# Designing a minibinder against a Nocardioides response regulator

The target was a two-component system response regulator from Nocardioides, possibly a single domain of it.

Target sequence: MRAPVLLVGYDAAGVRRTRDDFISGGLTNPVLACEDGHEAVAYVLGRAPYAERADHPLPVVLVTALRLPLGSAEEVLRVLRADAGLRRLPVVVTGGDPGDEEIAALHRHGATYLSGHVAARALLDVVRGLNLPWALERPESEG

Starting binder sequence: GDEDLEFLASLLTEEEREALKEFLASSSKEVVEDLKRIVKEFREKNGGDGDFDDFAFFLHKNSPQEELKKFFFKLVISRA

Co-folded model of the target and the binder:
Amino acid sequence: MRAPVLLVGYDAAGVRRTRDDFISGGLTNPVLACEDGHEAVAYVLGRAPYAERADHPLPVVLVTALRLPLGSAEEVLRVLRADAGLRRLPVVVTGGDPGDEEIAALHRHGATYLSGHVAARALLDVVRGLNLPWALERPESEG
Amino acid sequence: GDEDLEFLASLLTEEEREALKEFLASSSKEVVEDLKRIVKEFREKNGGDGDFDDFAFFLHKNSPQEELKKFFFKLVISRA
Repeated sequence: MRAPVLLVGYDAAGVRRTRDDFISGGLTNPVLACEDGHEAVAYVLGRAPYAERADHPLPVVLVTALRLPLGSAEEVLRVLRADAGLRRLPVVVTGGDPGDEEIAALHRHGATYLSGHVAARALLDVVRGLNLPWALERPESEG
Repeated sequence: GDEDLEFLASLLTEEEREALKEFLASSSKEVVEDLKRIVKEFREKNGGDGDFDDFAFFLHKNSPQEELKKFFFKLVISRA
């Protein structure tokens, strides 16, 4: 499986629209979804039920709602940034209407915040090649 | 029974066991009974095996009690 885009905290309709927009745009990366922070953490750390990396490859980018049903974007970020193999995984945080200090906290954790409702096309552009900072920082891009 | 709770205790550090004890002491009977049910179901499904990460994810998928899921997620995060 190609490295997926991992959506966290998106509803089924949002996930489906993102997949459809990727297909229409010719992008072949899978779009996978985690409902909340626990699923996201299990996935990125390769814990059950995601222990087999061949079936659950590390994502090229993690896109998470700011506010999750369980956990938060900041908690997921702390897990990623504490792990030597995941520290440079690109993270985009969306929605939630944060204040300036919340946005500053996300930036301190090395995440990008996109305001408002992020159209699937904007996300597709990020995945396709407007990701120069994280393309240079992603471990798998060097293989 | 008590075997189920001893199994759960075996997955936890001493600090985590004390935190769980305090959490349960302040929890409703519904939360306590849900934890007991989840442990029993987990043990039956896994033949008495399974580690903490397996258990925490099973609880996450099978408990209707939000505060119980939040408690175990905090343990997941702290171990990470």

All structures and outcomes described here were predicted by a model, and none was verified by measurement.

## Step 1: F57I+V76I+I77V

Relative to the starting design, F57I+V76I+I77V made the predicted interaction much weaker. Binder F57, on helix 4, had rested against target E39, A42, P49 and Y50, while I77 on helix 5 met target V79 and V76 only grazed the surface. The variant had no reliable placement on the target, possibly because isoleucine could not replace the broad aromatic face of F57.

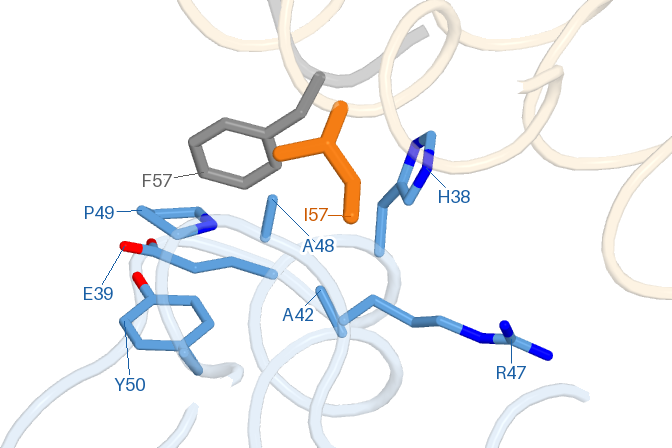
F57I near target E39, A42, P49 and Y50, with the old side chain in gray, the new one in orange and target residues in blue. Here and below, any dashes link polar atoms that lie close in one sampled model; the discussion ignores those that don't recur across predictions.

## Step 2: D53W+A56Y+F73E

The prediction for D53W+A56Y+F73E was a far worse binder. Binder D53 had formed a salt bridge with target R47, and F73 had lain against target G37, H38, V41, L70 and G71. No convincing complex emerged. Putting a charge on that largely nonpolar patch was a plausible cause, as were losing the bridge and enlarging binder A56 beside target H38.

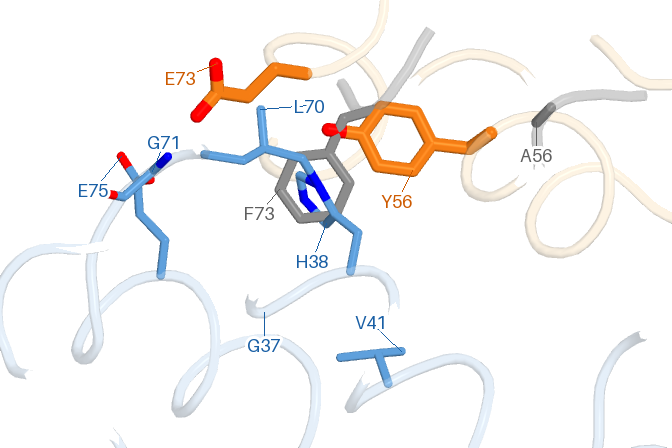
F73E and A56Y with target G37, H38, V41, L70 and G71.

## Step 3: H60D+F73D+V76L

The modelled affinity of H60D+F73D+V76L was far lower than that of the running best. Binder H60 had hydrogen-bonded to target D36 and touched target H38 and E39, so an aspartate there may have been repelled. Binder position 73 also traded its ring for an acid, and the model could not settle on a binding mode.

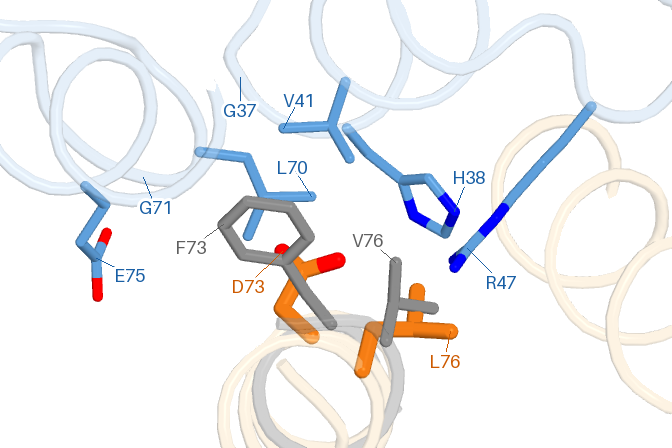
F73D and V76L, overlaid on the earlier pose, with target H38, V41, R47 and L70.

## Step 4: K70V+F73L+A80D

Set against the running best, K70V+F73L+A80D was predicted to bind much more weakly. Binder K70 had touched target L70, and A80 target V79; the variant's contacts could not be assigned. Leucine kept position 73 nonpolar, suggesting that hydrophobicity alone was insufficient there, although the other changes could also have been responsible.

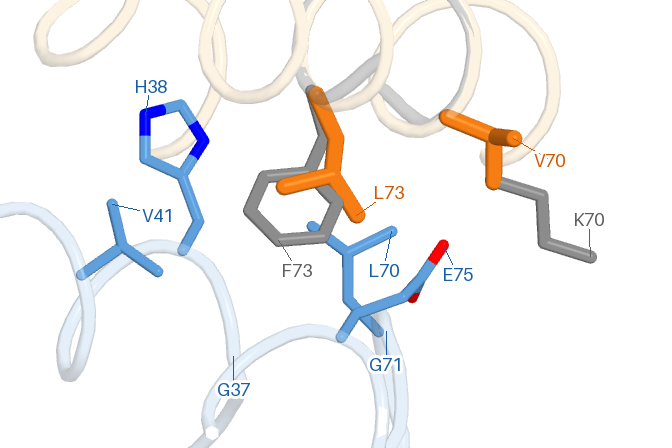
F73L and K70V, overlaid on the earlier pose, with target H38, V41, L70 and G71.

## Step 5: F57V+K69W+V76W

F57V+K69W+V76W greatly weakened the computed interaction relative to the running best. It removed the binder's ring from beside target P49 and Y50, and put tryptophans where K69 had met target L70 and V76 had skimmed target V41. Lost packing or crowding could explain why no dependable pose remained. The starting design stayed the running best.

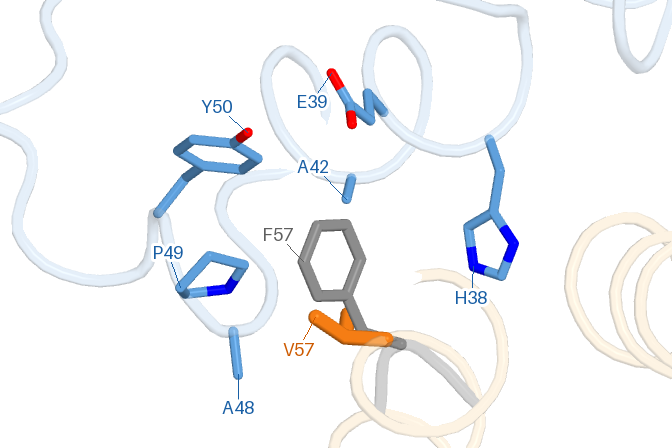
F57V, overlaid on the earlier pose, with target E39, A42, P49 and Y50.

## Step 6: H60S+I77L+S78A

The model marked H60S+I77L+S78A as probably a better binder, and it became the running best. Binder S60 gave up the histidine's contacts with target D36 and E39, including the hydrogen bond, but still touched target H38. Binder L77 met target E75 instead of V79, and position 78 stayed off the interface. Binder K61 gained a salt bridge with target E35. A smaller neighbor may have let the lysine approach that acidic stretch, though no change was tested alone.

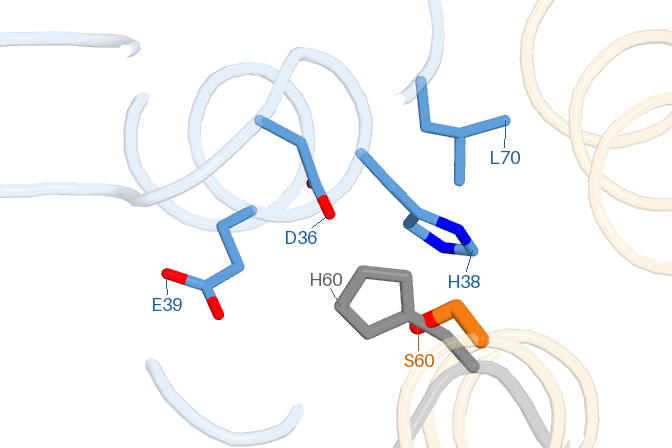
H60S with target D36, H38, E39 and L70.

## Step 7: A25G+N46F+D51T

The predicted affinity of A25G+N46F+D51T seemed about the same as that of the running best. None of these binder positions had lasting contact with the target before or after, and the changes were not kept.

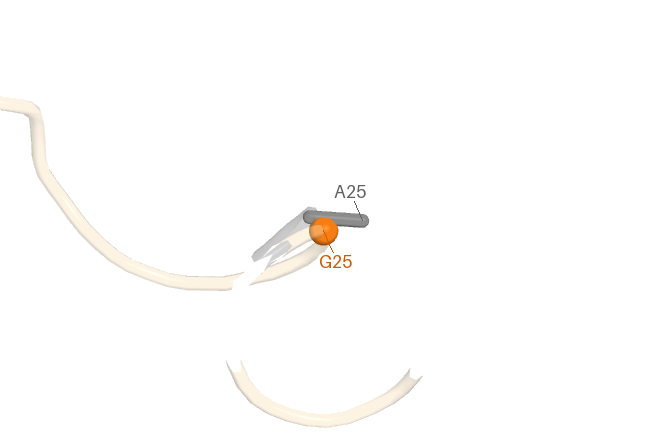
A25G, with no target residue near enough to draw.

## Step 8: D53L+F57I+F73L

Compared with the running best, D53L+F57I+F73L was expected to bind far more weakly. The binder lost the acid that paired with target R47, along with both interface phenylalanines, and could not be placed with confidence. Branched aliphatic side chains apparently made poor substitutes for this combination of a charge and flat rings.

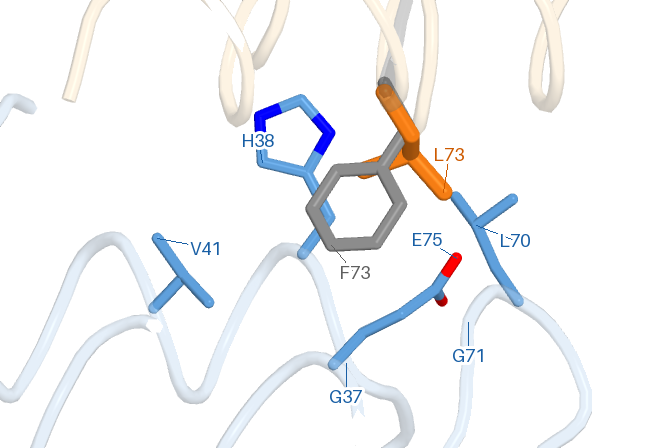
F73L, overlaid on the earlier pose, with target G37, H38, V41 and L70.

## Step 9: D54E+E66H+K70E

Relative to the running best, D54E+E66H+K70E strengthened the predicted interaction, and all three changes were carried forward. Binder E66 had only brushed target P69, whereas H66 settled against target L70. Binder positions 54 and 70 remained marginal, near target A48 and L70 respectively. The new contact between ring and leucine was the most visible explanation, but its contribution was not isolated.

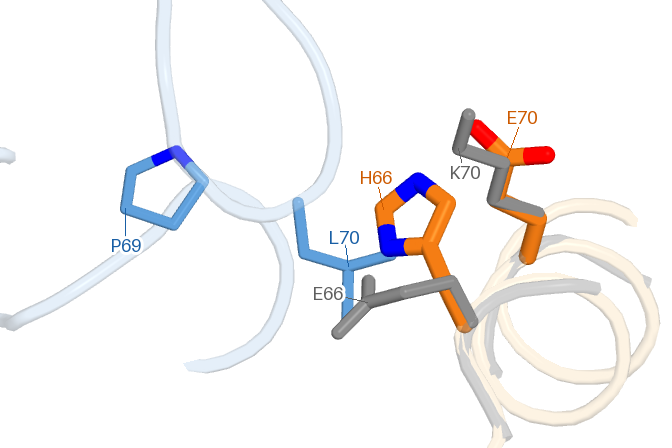
E66H and K70E with target P69 and L70.

## Step 10: E54D+A56L+F73Y

The prediction for E54D+A56L+F73Y was a much poorer binder, with no trustworthy pose. Tyrosine adds only a hydroxyl to binder F73, but that group may have lacked room or a polar partner around target V41 and L70. The larger binder L56 near target H38, or the reversal at position 54, could also have contributed.

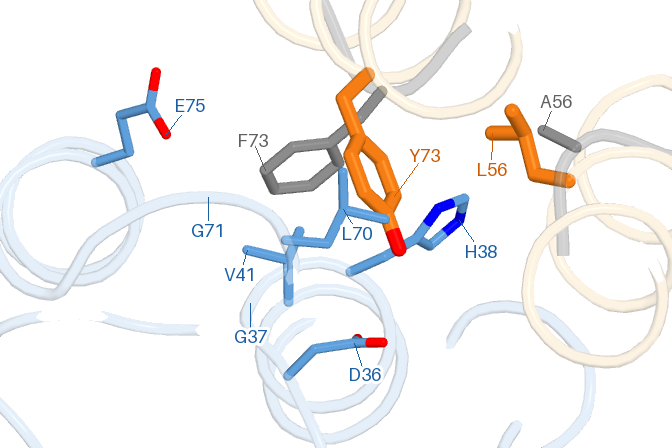
F73Y and A56L, overlaid on the earlier pose, with target G37, H38, V41 and L70.

## Step 11: E3G+D49G+A80V

The computed affinity of E3G+D49G+A80V roughly matched that of the running best, which was retained. Binder V80 kept the contact with target V79 and also reached target L45, while positions 3 and 49 stayed clear of the interface. The extra nonpolar contact at the chain's end brought no evident benefit.

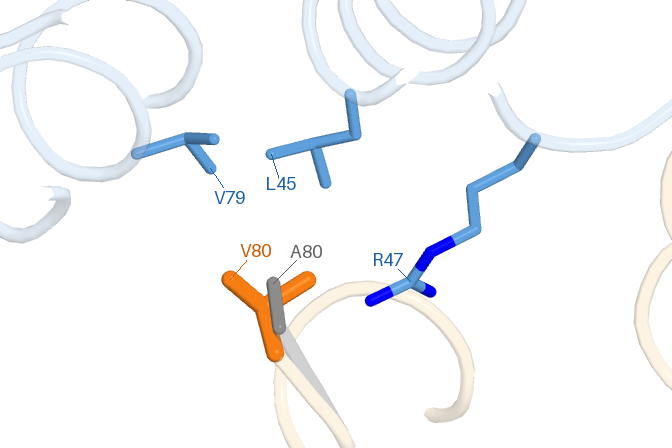
A80V with target L45, R47 and V79.

## Step 12: F57V+E70D+L77V

Against the running best, F57V+E70D+L77V was modelled as binding much more weakly. Binder V57 only skimmed the area that phenylalanine had covered, V77 met target V79 instead of E75, and position 70 remained marginal. Binder K61 lost its bridges to target E35 and D36, and F73 exchanged target L70 for E75. The shorter side chains may have shifted the seating of both helices.

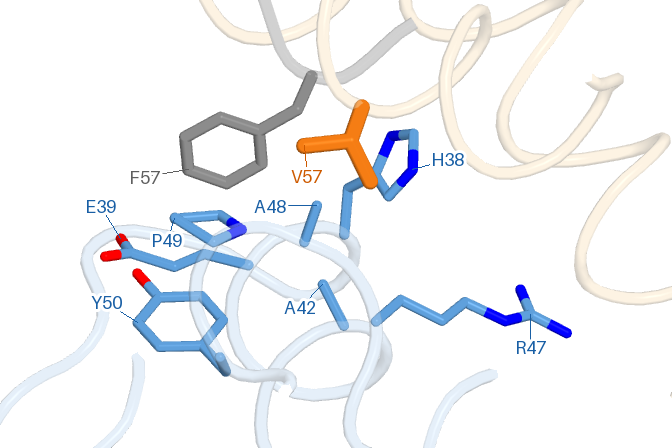
F57V with target H38, E39, A42, P49 and Y50.

## Step 13: K61H+F73W+R79M

K61H+F73W+R79M made the predicted interaction far weaker than that of the running best, and left the binding mode uncertain. Binder K61 had bridged to target E35, D36 and E39, a role poorly suited to a shorter, mostly neutral histidine. Tryptophan may also have been too large for the F73 site. Binder R79 had hardly touched target R47.

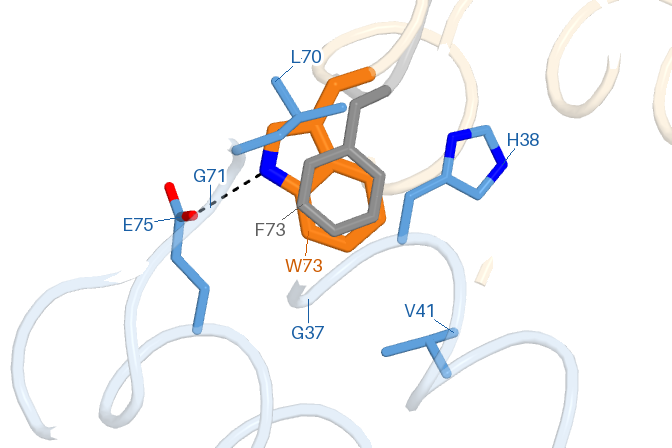
F73W with target G37, H38, V41, L70 and G71.

## Step 14: N46F+P64K+H66Q

The model rated N46F+P64K+H66Q as probably neutral, and it was not adopted. Binder Q66 hydrogen-bonded to the backbone of target P69 in place of the histidine's contact with target L70, perhaps an even exchange. Binder positions 46 and 64 formed no persistent contacts.

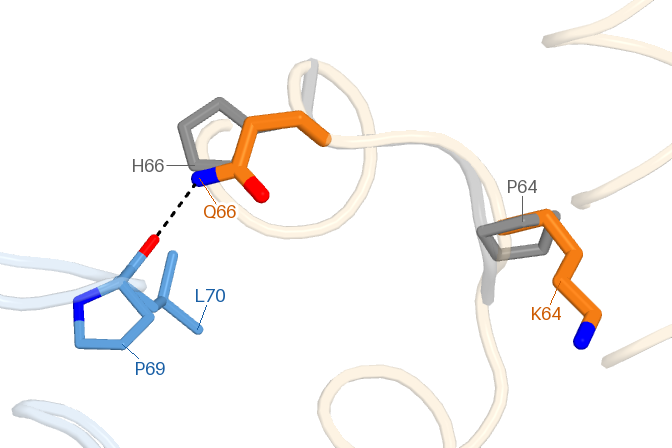
H66Q and P64K with target P69 and L70.

## Step 15: K61S+F73H+V76H

The expected affinity of K61S+F73H+V76H fell far below that of the running best. Serine removed the binder's positive charge facing target E35, D36 and E39, while the histidines brought polar rings near target V41. Either effect might explain the absence of a well-defined complex.

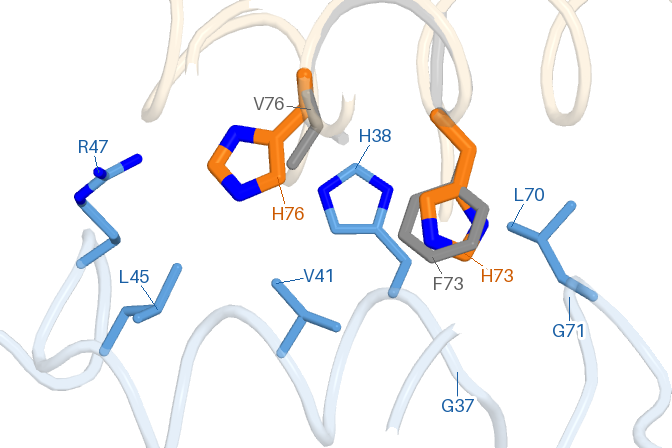
F73H and V76H, overlaid on the earlier pose, with target H38, V41, L45 and L70.

## Step 16: E3S+I38T+N46F

E3S+I38T+N46F and the running best were predicted to bind about equally, so the changes were dropped. None of these binder positions engaged the target. Binder A80 lost its contact with target V79 at no apparent cost, again suggesting that the chain's end mattered little.

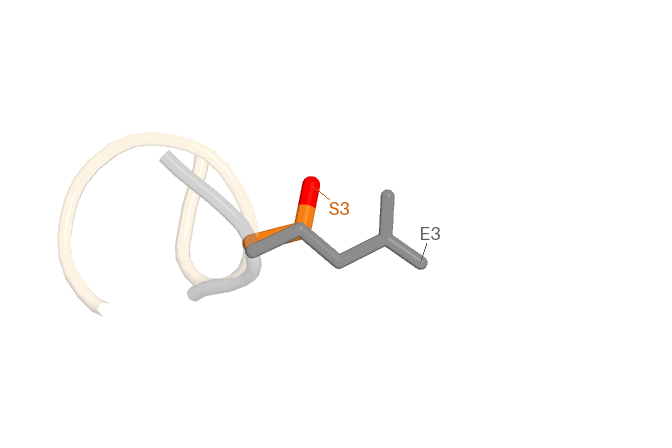
E3S, with no target residue close enough to show.

## Step 17: G1S+K45E+S60M

Relative to the running best, G1S+K45E+S60M weakened the modelled interaction. Of the changed binder residues, only M60 touched the target, adding target L70 to its contact with H38. Binder F57 and V76 also gained contact with target H38, but F57 lost target A42, K61 its bridge to target D36, and H66 its hold on target L70. The longer methionine may have displaced more useful interactions.

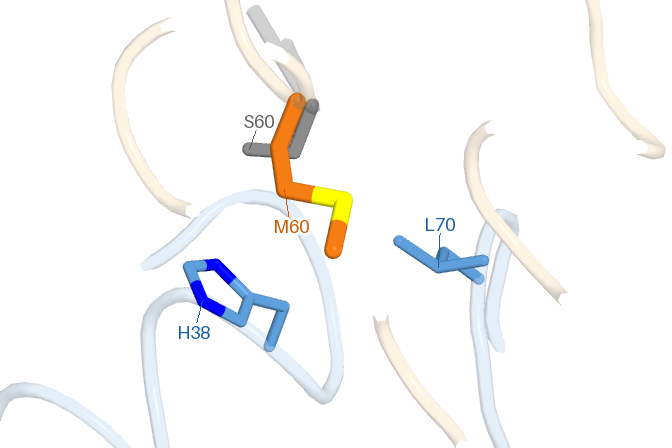
S60M with target H38 and L70.

## Step 18: F57W+L77I+A80N

The prediction for F57W+L77I+A80N was a far worse binder. Binder W57 retained the phenylalanine's partners, and N80 traded target V79 for contact with target L45 and a hydrogen bond to target R47. Binder I77, however, only grazed target V41, E75 and V79, and K61 lost its bridge to target D36. These modest differences did not fully explain so large a drop.

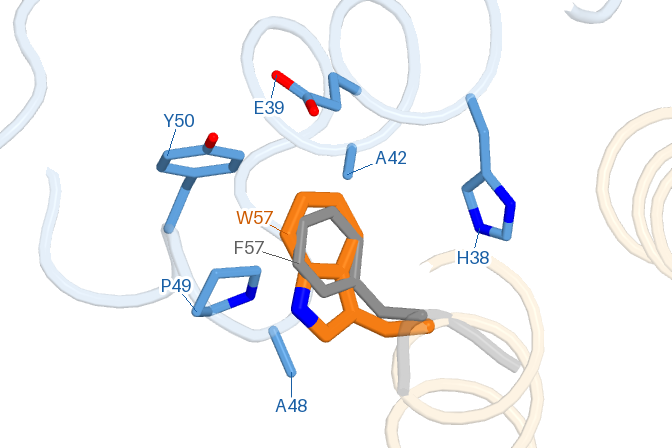
F57W with target E39, A42, P49 and Y50.

## The final design

The overall best came from step 9 and carried D54E+H60S+E66H+K70E+I77L+S78A. It had a confidently modelled interface and was predicted to bind far better than the starting design.

Final binder sequence: GDEDLEFLASLLTEEEREALKEFLASSSKEVVEDLKRIVKEFREKNGGDGDFDEFAFFLSKNSPQHELKEFFFKLVLARA

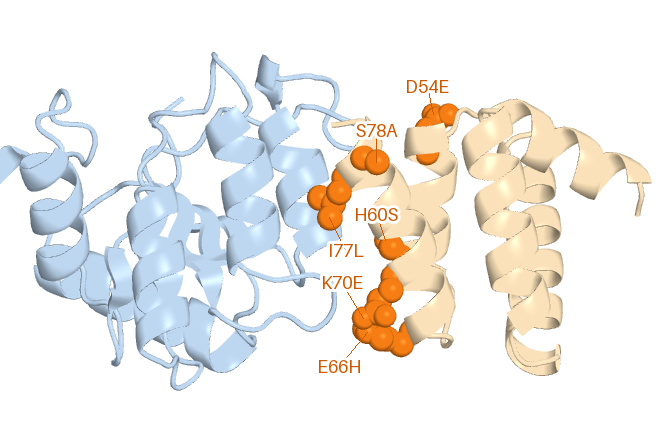
The whole final complex, with the target in pale blue, the binder in pale orange and side chains that differ from the start as orange spheres.

## What the target wants from a binder

The predictions favored an interface on binder helices 4 and 5, with F57 against target E39, A42, P49 and Y50, and F73 against target G37, H38, V41, L70 and G71. Complementary charges flanked these rings: binder D53 faced target R47, and K61 faced target E35, D36 and E39. Binder K69 lay against target L70.

Around this core, the favored design had a small serine at binder position 60, leucine at 77 and histidine at 66, where glutamine also appeared acceptable. Changes away from the interface, and valine at position 80, offered no clear gain.

The predictions argued against replacing either phenylalanine, even with another aromatic residue, and against removing the charge at binder position 53 or 61. Methionine at 60, valine or isoleucine at 77, and larger residues at 56 or 76 also accompanied weaker predicted binding. Because changes always came in groups, each of these preferences remained an inference.